# Substitutions in a minibinder against dethiobiotin synthetase BioD

The target was the ATP-dependent dethiobiotin synthetase BioD from Geovibrionaceae.

Target sequence: MKKIYITGTDTEVGKTYFSGLLCRHLVQSGKKVCYIKPVQTGYPADDDAKTVQEMSGADCRVLYTAEPPVAPYIAFEQFPFEETVETINSVSGYDWLIVEGAGGIMVPLDDDYMNYHLAKECGLSCIVVVPSRLGCVNHALLNKHFLEAEGINFEGFAVNNHYVTTKFDNFNISMLNDLTAHSVRYVFSKDFEYIND

Starting binder sequence: SKELDALAKGQKEEFDALRNNKTLTKDQALFQLQLITNKYALKVLNAWKKLGLEAAEEAVKAAEEMVEEAHKLQDEIKS

Folding the sequences together gives this model.
């Protein structure tokens, strides 16, 4: 089973939309796909698992919810981290497991755990969603270095072209590939523009 | 850290020089802005690698501030 953690360089960079596109692509390719959102704040007004299910038809789950639209650390005094890891690690009978983090890789879940601890304890390879705009190379390089320094597998970048504001923003893909040994695996806007597995 | 502060200052100096270059077209200025910003992205990464993981918050904060300054100059050039 291929095990992926979806993270991003910031909030609202298109992680959920990318997850939907990826899950849809895999389901249409005849793969069995499970999607997990470990924690959803702002629920039910925000429901990323529902969005991904509607886009893809994948088997989508949310494990823990909080109504306030705040960071997980604020919503939970003690996040059920061990139970979450056990639930994710118990998933079987799928070709792909896609786990989407709440916010960025270093976002706290509680006083003890961050999002990257889930990726590490569950043995998930990380895709980093990057908005194609001025400064994205800076954030992308720092995210990649953090994952590698923590011993977390880096799968690649998924570049969101929705944020392009100049013709020079289109060079971000080339620059990232030149600086990271061709780590851009996906490029998307409303649909995939490029896939390199 | 003094190393990250020096990088932010170095980028600001190159942005000020770009801002003062009256021979560039708008497109040429936007291209130079992209090149300068990406050059300093690599310098911040290399500084973080040298400082170690304990500097993660400082490196991320420096990057955010330097990208914000880049966006301000981008808006000036586009206007």
């Amino acid at each position: 089973m291929k095990k992926i953690y979806i993270t991003g360089t910031d909030t609202e960079v298109g992680k959920t939309y990318f997850s939907g596109l990826l899950c849809r692509h895999l389901v249409q390719s005849g793969k069995k796909v499970c999607y997990i959102k470990p924690v959803q704040t702002g629920y039910p007004a925000d429901d990323d698992a529902k969005t991904v299910q509607e886009m893809s038809g994948a088997d989508c789950r949310v494990l823990y919810t909080a109504e306030p639209p705040v960071a997980p650390y604020i919503a939970f005094e003690q996040f059920p981290f061990e139970e979450t890891v056990e639930t994710i690690n118990s998933v079987s009978g799928y070709d792909w497991l896609i786990v989407e983090g709440a916010g960025g890789i270093m976002v706290p879940l509680d006083d003890d755990y961050m999002n990257y601890h889930l990726a590490k304890e569950c043995g998930l390879s990380c895709i980093v969603v990057v908005p194609s705009r001025l400064g994205c190379v800076n954030h992308a390089l720092l995210n990649k270095h953090f994952l590698e320094a923590e011993g977390i597998n880096f799968e690649g970048f998924a570049v969101n072209n929705h944020y392009v504001t100049t013709k020079f923003d289109n060079f971000n893909i080339s620059m990232l590939n030149d600086l990271t040994a061709h780590s851009v695996r996906y490029v998307f806007s409303k649909d995939f523009e490029y896939i390199n597995d | 850290s003094k190393e990250l502060d020096a990088l932010a200052k170095g980028q600001k100096e190159e942005f000020d020089a770009l801002r003062n270059n009256k021979t560039l077209t708008k497109d040429q200025a936007l291209f130079q802005l992209q090149l300068i910003t990406n050059k300093y992205a690599l310098k911040v990464l290399n500084a973080w690698k040298k400082l170690g993981l304990e500097a993660a918050e400082e490196a991320v904060k420096a990057a955010e501030e330097m990208v914000e300054e880049a966006h301000k100059l981008q808006d000036e050039i586009k206007s």

All structures and outcomes below were predicted by computation, and none was measured in an experiment.

## Step 1: K49L

The predicted grip of the K49L variant on the target loosened. Binder Lys49, in helix 2, had rested against target His145, and leucine kept that contact, so the contacts did not explain the loss. A flexible, charged side chain may have suited this position better than a branched hydrophobic one. The starting design remained the parent sequence.

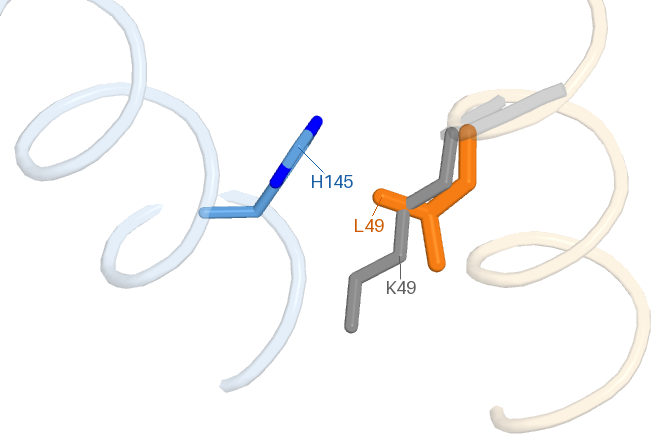
K49L beside target His145, with the old side chain in gray, the new one in orange and the target residue in blue. These views use one predicted model apiece and draw its polar contacts as dashes; the description keeps to bonds found in a majority of the models.

## Step 2: L42V

The L42V variant was compared with the parent sequence, and its predicted binding was judged better. At this helix 2 position, leucine and valine both lay against target Leu179. Valine is one carbon smaller and may have preserved the hydrophobic contact with less crowding. L42V was carried forward.

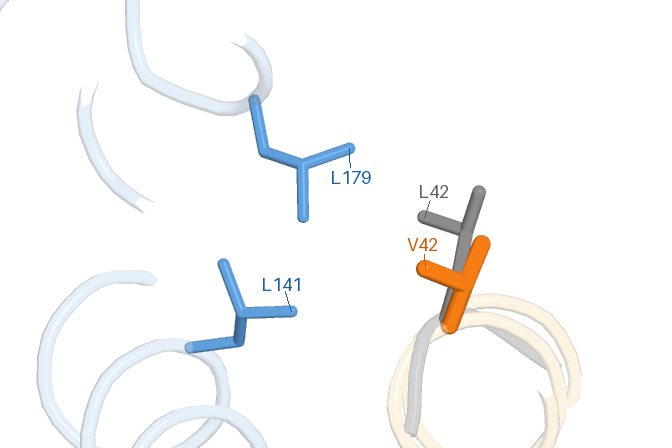
L42V with target Leu141 and Leu179.

## Step 3: D27V

The computed outcome of D27V was a loss of binding to the target. Binder Asp27, in helix 2, had formed a salt bridge with target Lys167 while touching target Phe168. Valine still reached the aromatic ring but had no charge to offer the lysine, which probably accounted for the loss. Asp27 was retained.

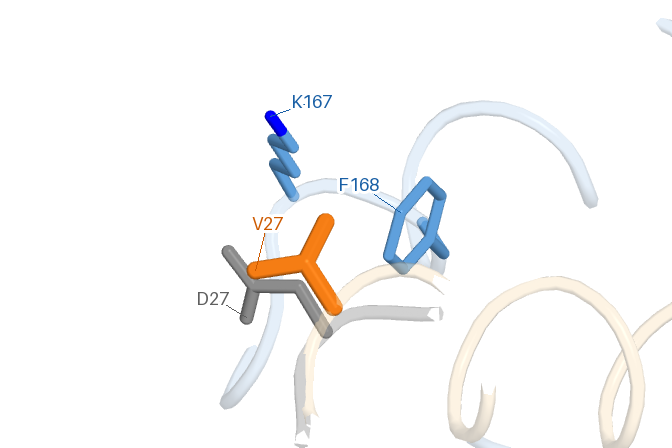
D27V next to target Lys167 and Phe168.

## Step 4: W48F

With W48F, the binder was expected to bind more tightly. Binder Trp48, in helix 2, had sat against Leu142, His145 and Phe146 on a target helix, and phenylalanine met the same residues. Its smaller, wholly nonpolar ring plausibly fitted this largely hydrophobic patch more comfortably than the indole. W48F joined L42V in the parent sequence.

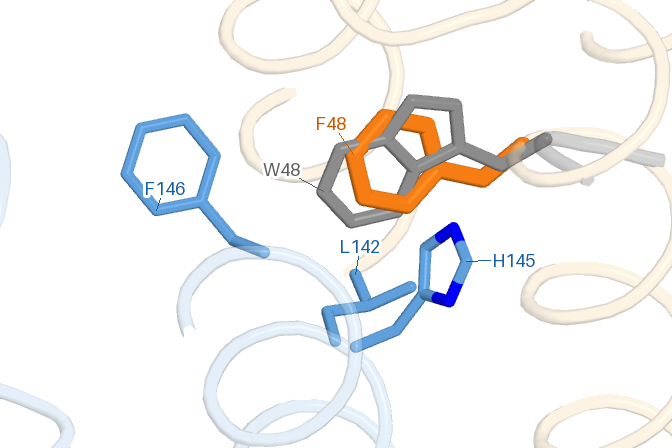
W48F among target Leu142, His145 and Phe146.

## Step 5: Q34I and V67A

Logged Q34I with V67A. Predicted affinity for the target: worsened. In binder helix 2, Gln34 had made a hydrogen bond to target Asn172, which isoleucine exchanged for a nonpolar contact with target Phe168. In helix 3, binder Val67 had fitted against target Gly135, Asn138 and His139, whereas alanine only grazed target Leu134 and Gly135.

Elsewhere, binder Val44, Ala59 and Ala63 gained contacts with target Asn138, Leu142 and His139, respectively, but these evidently did not compensate. The missing hydrogen bond, the space left by valine, or both could have been responsible. Neither substitution was kept.

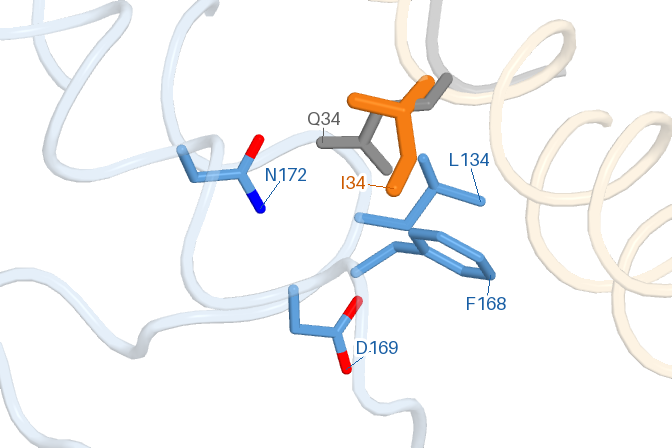
Q34I with target Leu134, Phe168, Asp169 and Asn172.

## Step 6: D27W and E64L

The modelled grip of the variant carrying D27W and E64L loosened. Binder Trp27 leaned on target Lys167 and Phe168 but could not reproduce the aspartate's salt bridge. In helix 3, binder Leu64 touched target His139, as Glu64 had. Binder Gln34 also gained a contact with target Phe168 and binder Lys78 a hydrogen bond to target Thr165, while binder Asn38 lost touch with target Val137.

The broken charge pair was a likely contributor, given step 3, although the effect of E64L could not be separated. The parent sequence was unchanged.

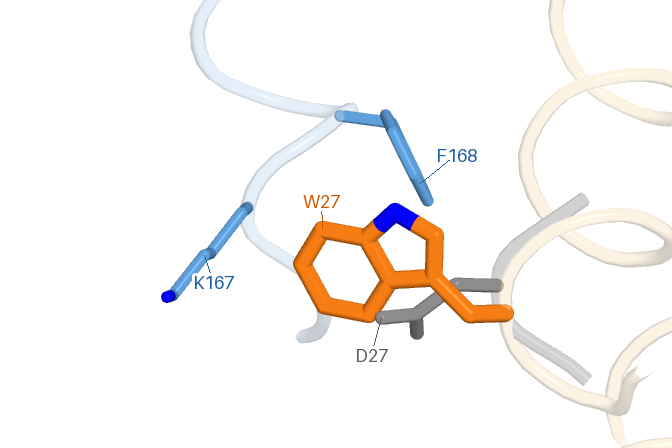
D27W beside target Lys167 and Phe168.

## Step 7: A59V

Set against the parent sequence, the A59V variant was judged about equivalent in predicted binding. Binder Ala59, in helix 3, had scarcely reached target Leu142, and valine made fuller contact with it. The extra contact brought no clear benefit, perhaps because binder helix 2 already covered much of that leucine. Ala59 stayed.

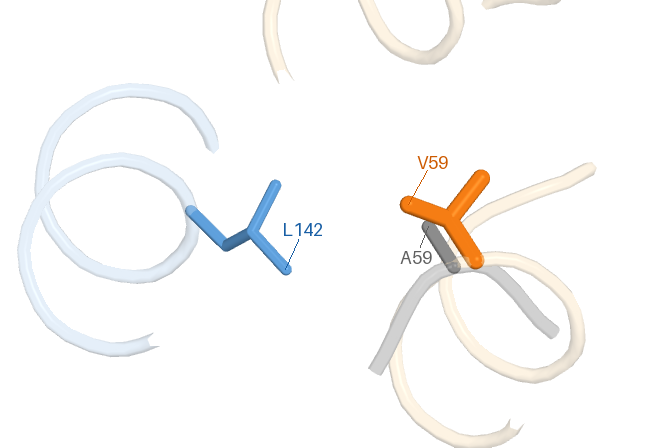
A59V near target Leu142.

## Step 8: A41I

The predicted outcome of A41I was a large loss of binding. Binder Ala41, in helix 2, had nestled against target Val137 and Asn138. The isoleucine variant could not be placed reliably on the target, so its contacts were unknown. The likely interpretation was that the helix approached the target too closely here to accommodate a bulky, branched side chain. The substitution was dropped.

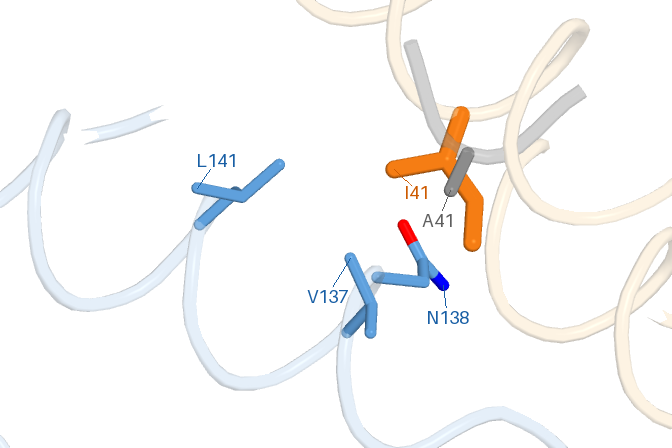
A41I with target Val137, Asn138 and Leu141.

## Step 9: Q34R

With Q34R, the binder was expected to bind about as tightly as before. The hydrogen bond from binder Gln34 to target Asn172 disappeared. Arginine instead formed a salt bridge with target Asp169 and a hydrogen bond to target Thr166, and lay along target Leu134 and Phe168.

The cost of ordering and partly burying a long, charged side chain, together with the lost bond, may have offset these new interactions. The parent sequence kept Gln34.

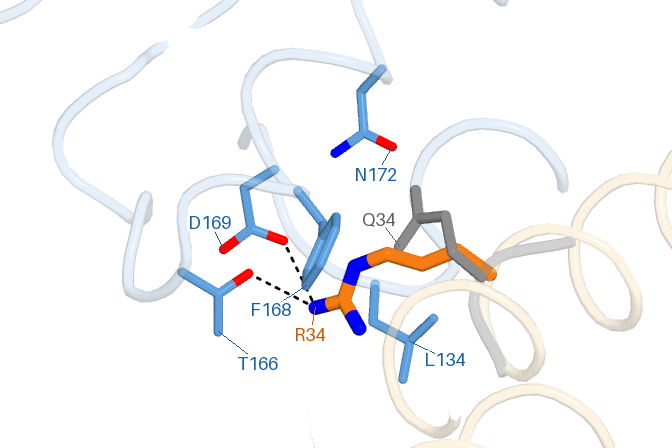
Q34R among target Leu134, Thr166, Phe168, Asp169 and Asn172.

## Step 10: A70L

Logged A70L. Computed affinity for the target: much worse. Binder Ala70, in helix 3, had sat against Leu134 in a target loop, and no dependable bound arrangement emerged for the leucine variant. Binder Leu33, Thr37, His71 and Gln74 also surrounded that target residue, so the small alanine probably left room for it to settle between the helices. A leucine may have competed for the same space. Ala70 was retained.

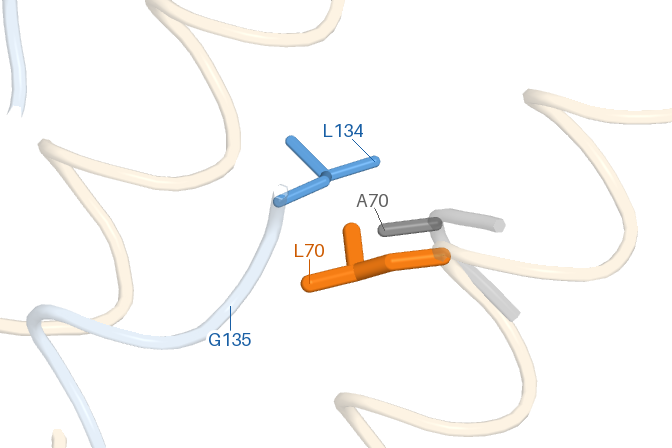
A70L next to target Leu134 and Gly135.

## Step 11: F48Y

The F48Y variant's hold on the target was predicted to weaken. Binder Tyr48 still met target Leu142 and His145 but lost the contact that phenylalanine had made with target Phe146. Binder Leu53, in a loop, also parted from target Glu150. The added hydroxyl may have been awkward to bury, shifting the ring on this patch. Phe48 stayed in the parent sequence.

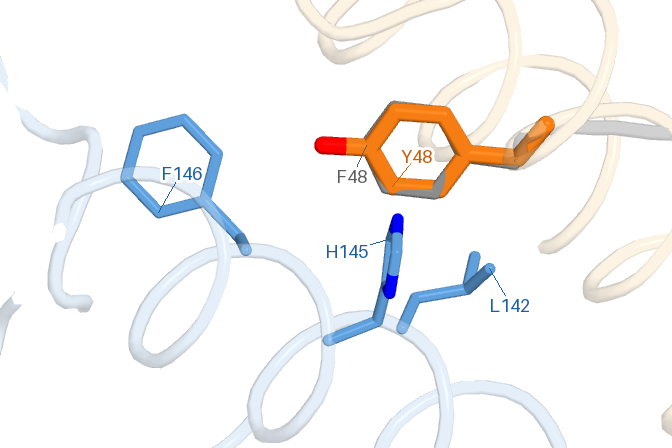
F48Y with target Leu142, His145 and Phe146.

## Step 12: F31M and F48W

The variant combining F31M and F48W was weighed against the parent sequence, and its modelled binding was judged worse. In helix 2, binder Met31 touched target Phe168 as Phe31 had, and binder Trp48 kept the contacts with target Leu142, His145 and Phe146. Binder Lys78 gained a hydrogen bond to target Thr165, while binder Ala56 and Glu64 lost contact with target Met106 and His139, respectively.

F48W reversed the favorable substitution of step 4 and could have explained the decline alone, which left the effect of F31M unresolved. Both were discarded.

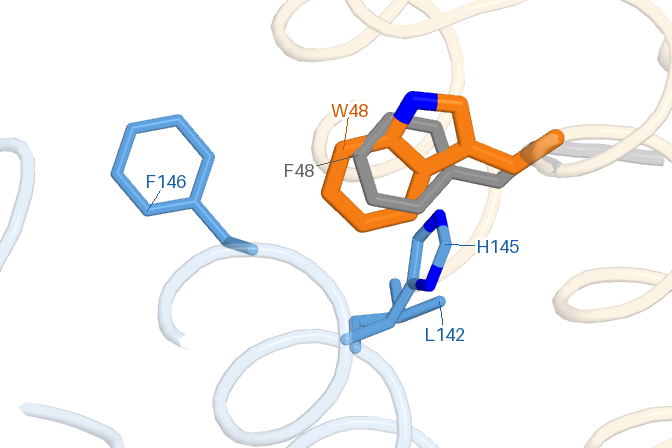
F48W beside target Leu142, His145 and Phe146.

## Step 13: V60F and E64D

The computed outcome of V60F with E64D was a gain in binding to the target. Both positions lay in binder helix 3. Val60 had only brushed target Met106 and Leu142, whereas phenylalanine pressed against both and extended to target Asn143 and Phe146. Binder Glu64 had simply touched target His139, and the shorter aspartate formed a hydrogen bond with it.

The ring appeared to fill a mostly hydrophobic hollow, and the carboxylate seemed better placed for the histidine. Neither substitution was tried alone, so the gain could only be assigned to the pair. Both entered the parent sequence alongside L42V and W48F.

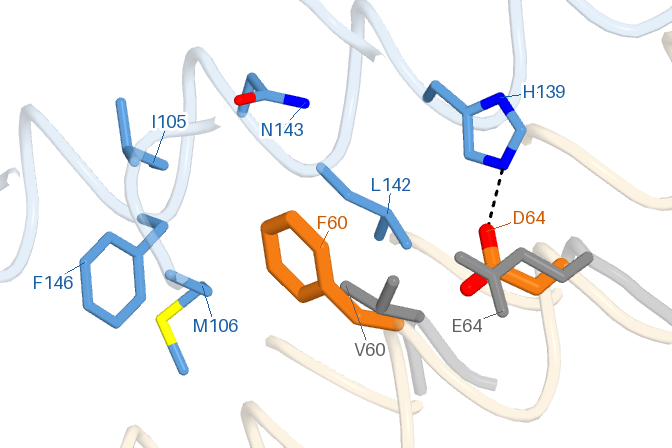
V60F and E64D with target Ile105, Met106, His139, Leu142, Asn143 and Phe146.

## Step 14: D27K and A56P

With D27K and A56P, the binder was expected to bind less tightly. Binder Lys27 still touched target Phe168, but put a positive charge near target Lys167 where the salt bridge had been. In helix 3, binder Pro56 kept alanine's contact with target Phe146 and added target Met106. Binder Gln34 picked up target Phe168, while binder Asn38 and Val67 lost target Val137 and Asn138, respectively.

Losing the salt bridge fitted the other results at position 27, and repulsion may have added to the cost. Proline can also disturb a helix, so the cause remained uncertain. Neither substitution was carried forward.

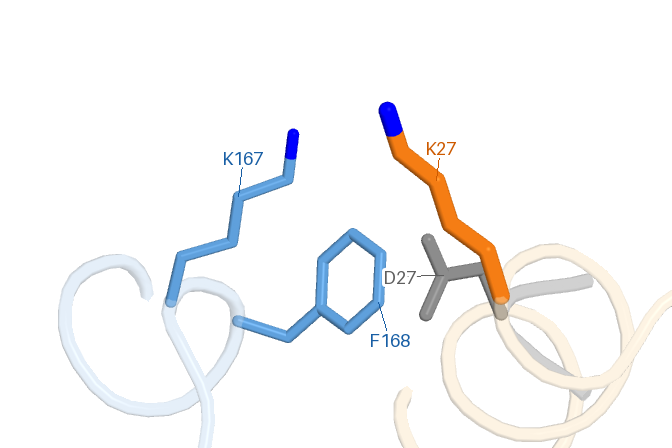
D27K near target Lys167 and Phe168.

## Step 15: A59W

Logged A59W. Modelled affinity for the target: worsened. Despite its size, binder Trp59 only skimmed target Leu142, as alanine had. Farther away, binder Phe31 gained a contact with target Phe171. These contacts offered no clear reason for the loss, and Ala59 was kept.

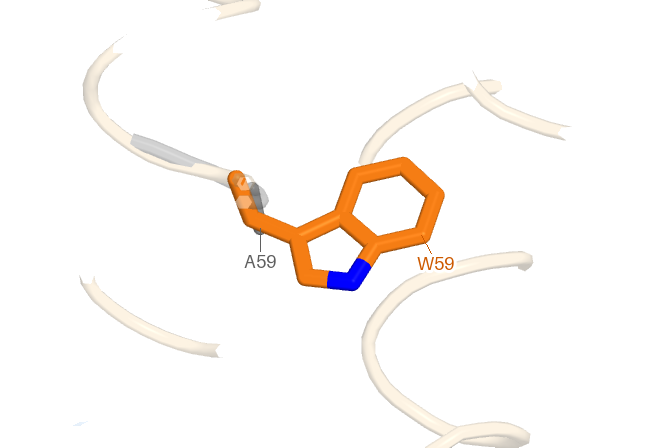
A59W, with no target residue close enough to be drawn.

## The resulting design

The best design was that of step 13, carrying L42V, W48F, V60F and E64D. It was predicted to bind far better than the start, and its interface was modelled with confidence.

Final binder sequence: SKELDALAKGQKEEFDALRNNKTLTKDQALFQLQLITNKYAVKVLNAFKKLGLEAAEEAFKAADEMVEEAHKLQDEIKS

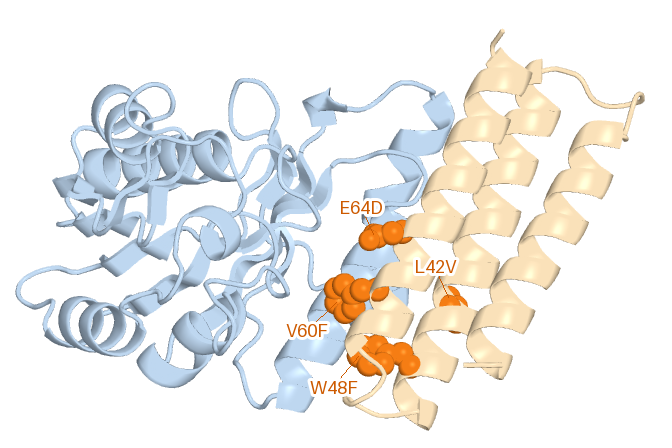
The whole final complex, with the target in pale blue, the binder in pale orange and the side chains that differ from the start as orange spheres.

## What the predictions favored

Binder helices 2 and 3 carried the interface. Around target Leu142 and Phe146, the predictions favored phenylalanine at binder position 48 over both tryptophan and tyrosine. They also favored the pairing of binder Phe60, reaching the same patch, with Asp64, hydrogen bonded to target His139. Valine was preferred to leucine at binder position 42, opposite target Leu179, and lysine to leucine at position 49, opposite target His145.

Aspartate was favored at binder position 27, facing target Lys167, since every variant lacking it fared worse. Binder position 34 accepted glutamine or arginine, each with a polar partner, while a nonpolar residue there combined with a smaller one at position 67 was disfavored.

The main thing to avoid was added bulk at binder Ala41 and Ala70, which sat against target Val137 and Leu134, respectively, and gave the largest predicted losses when enlarged. Enlarging binder Ala59 was neutral at best. Overall, the predictions favored side chains matched to the available space and local charge, and extra contacts alone did not ensure a gain.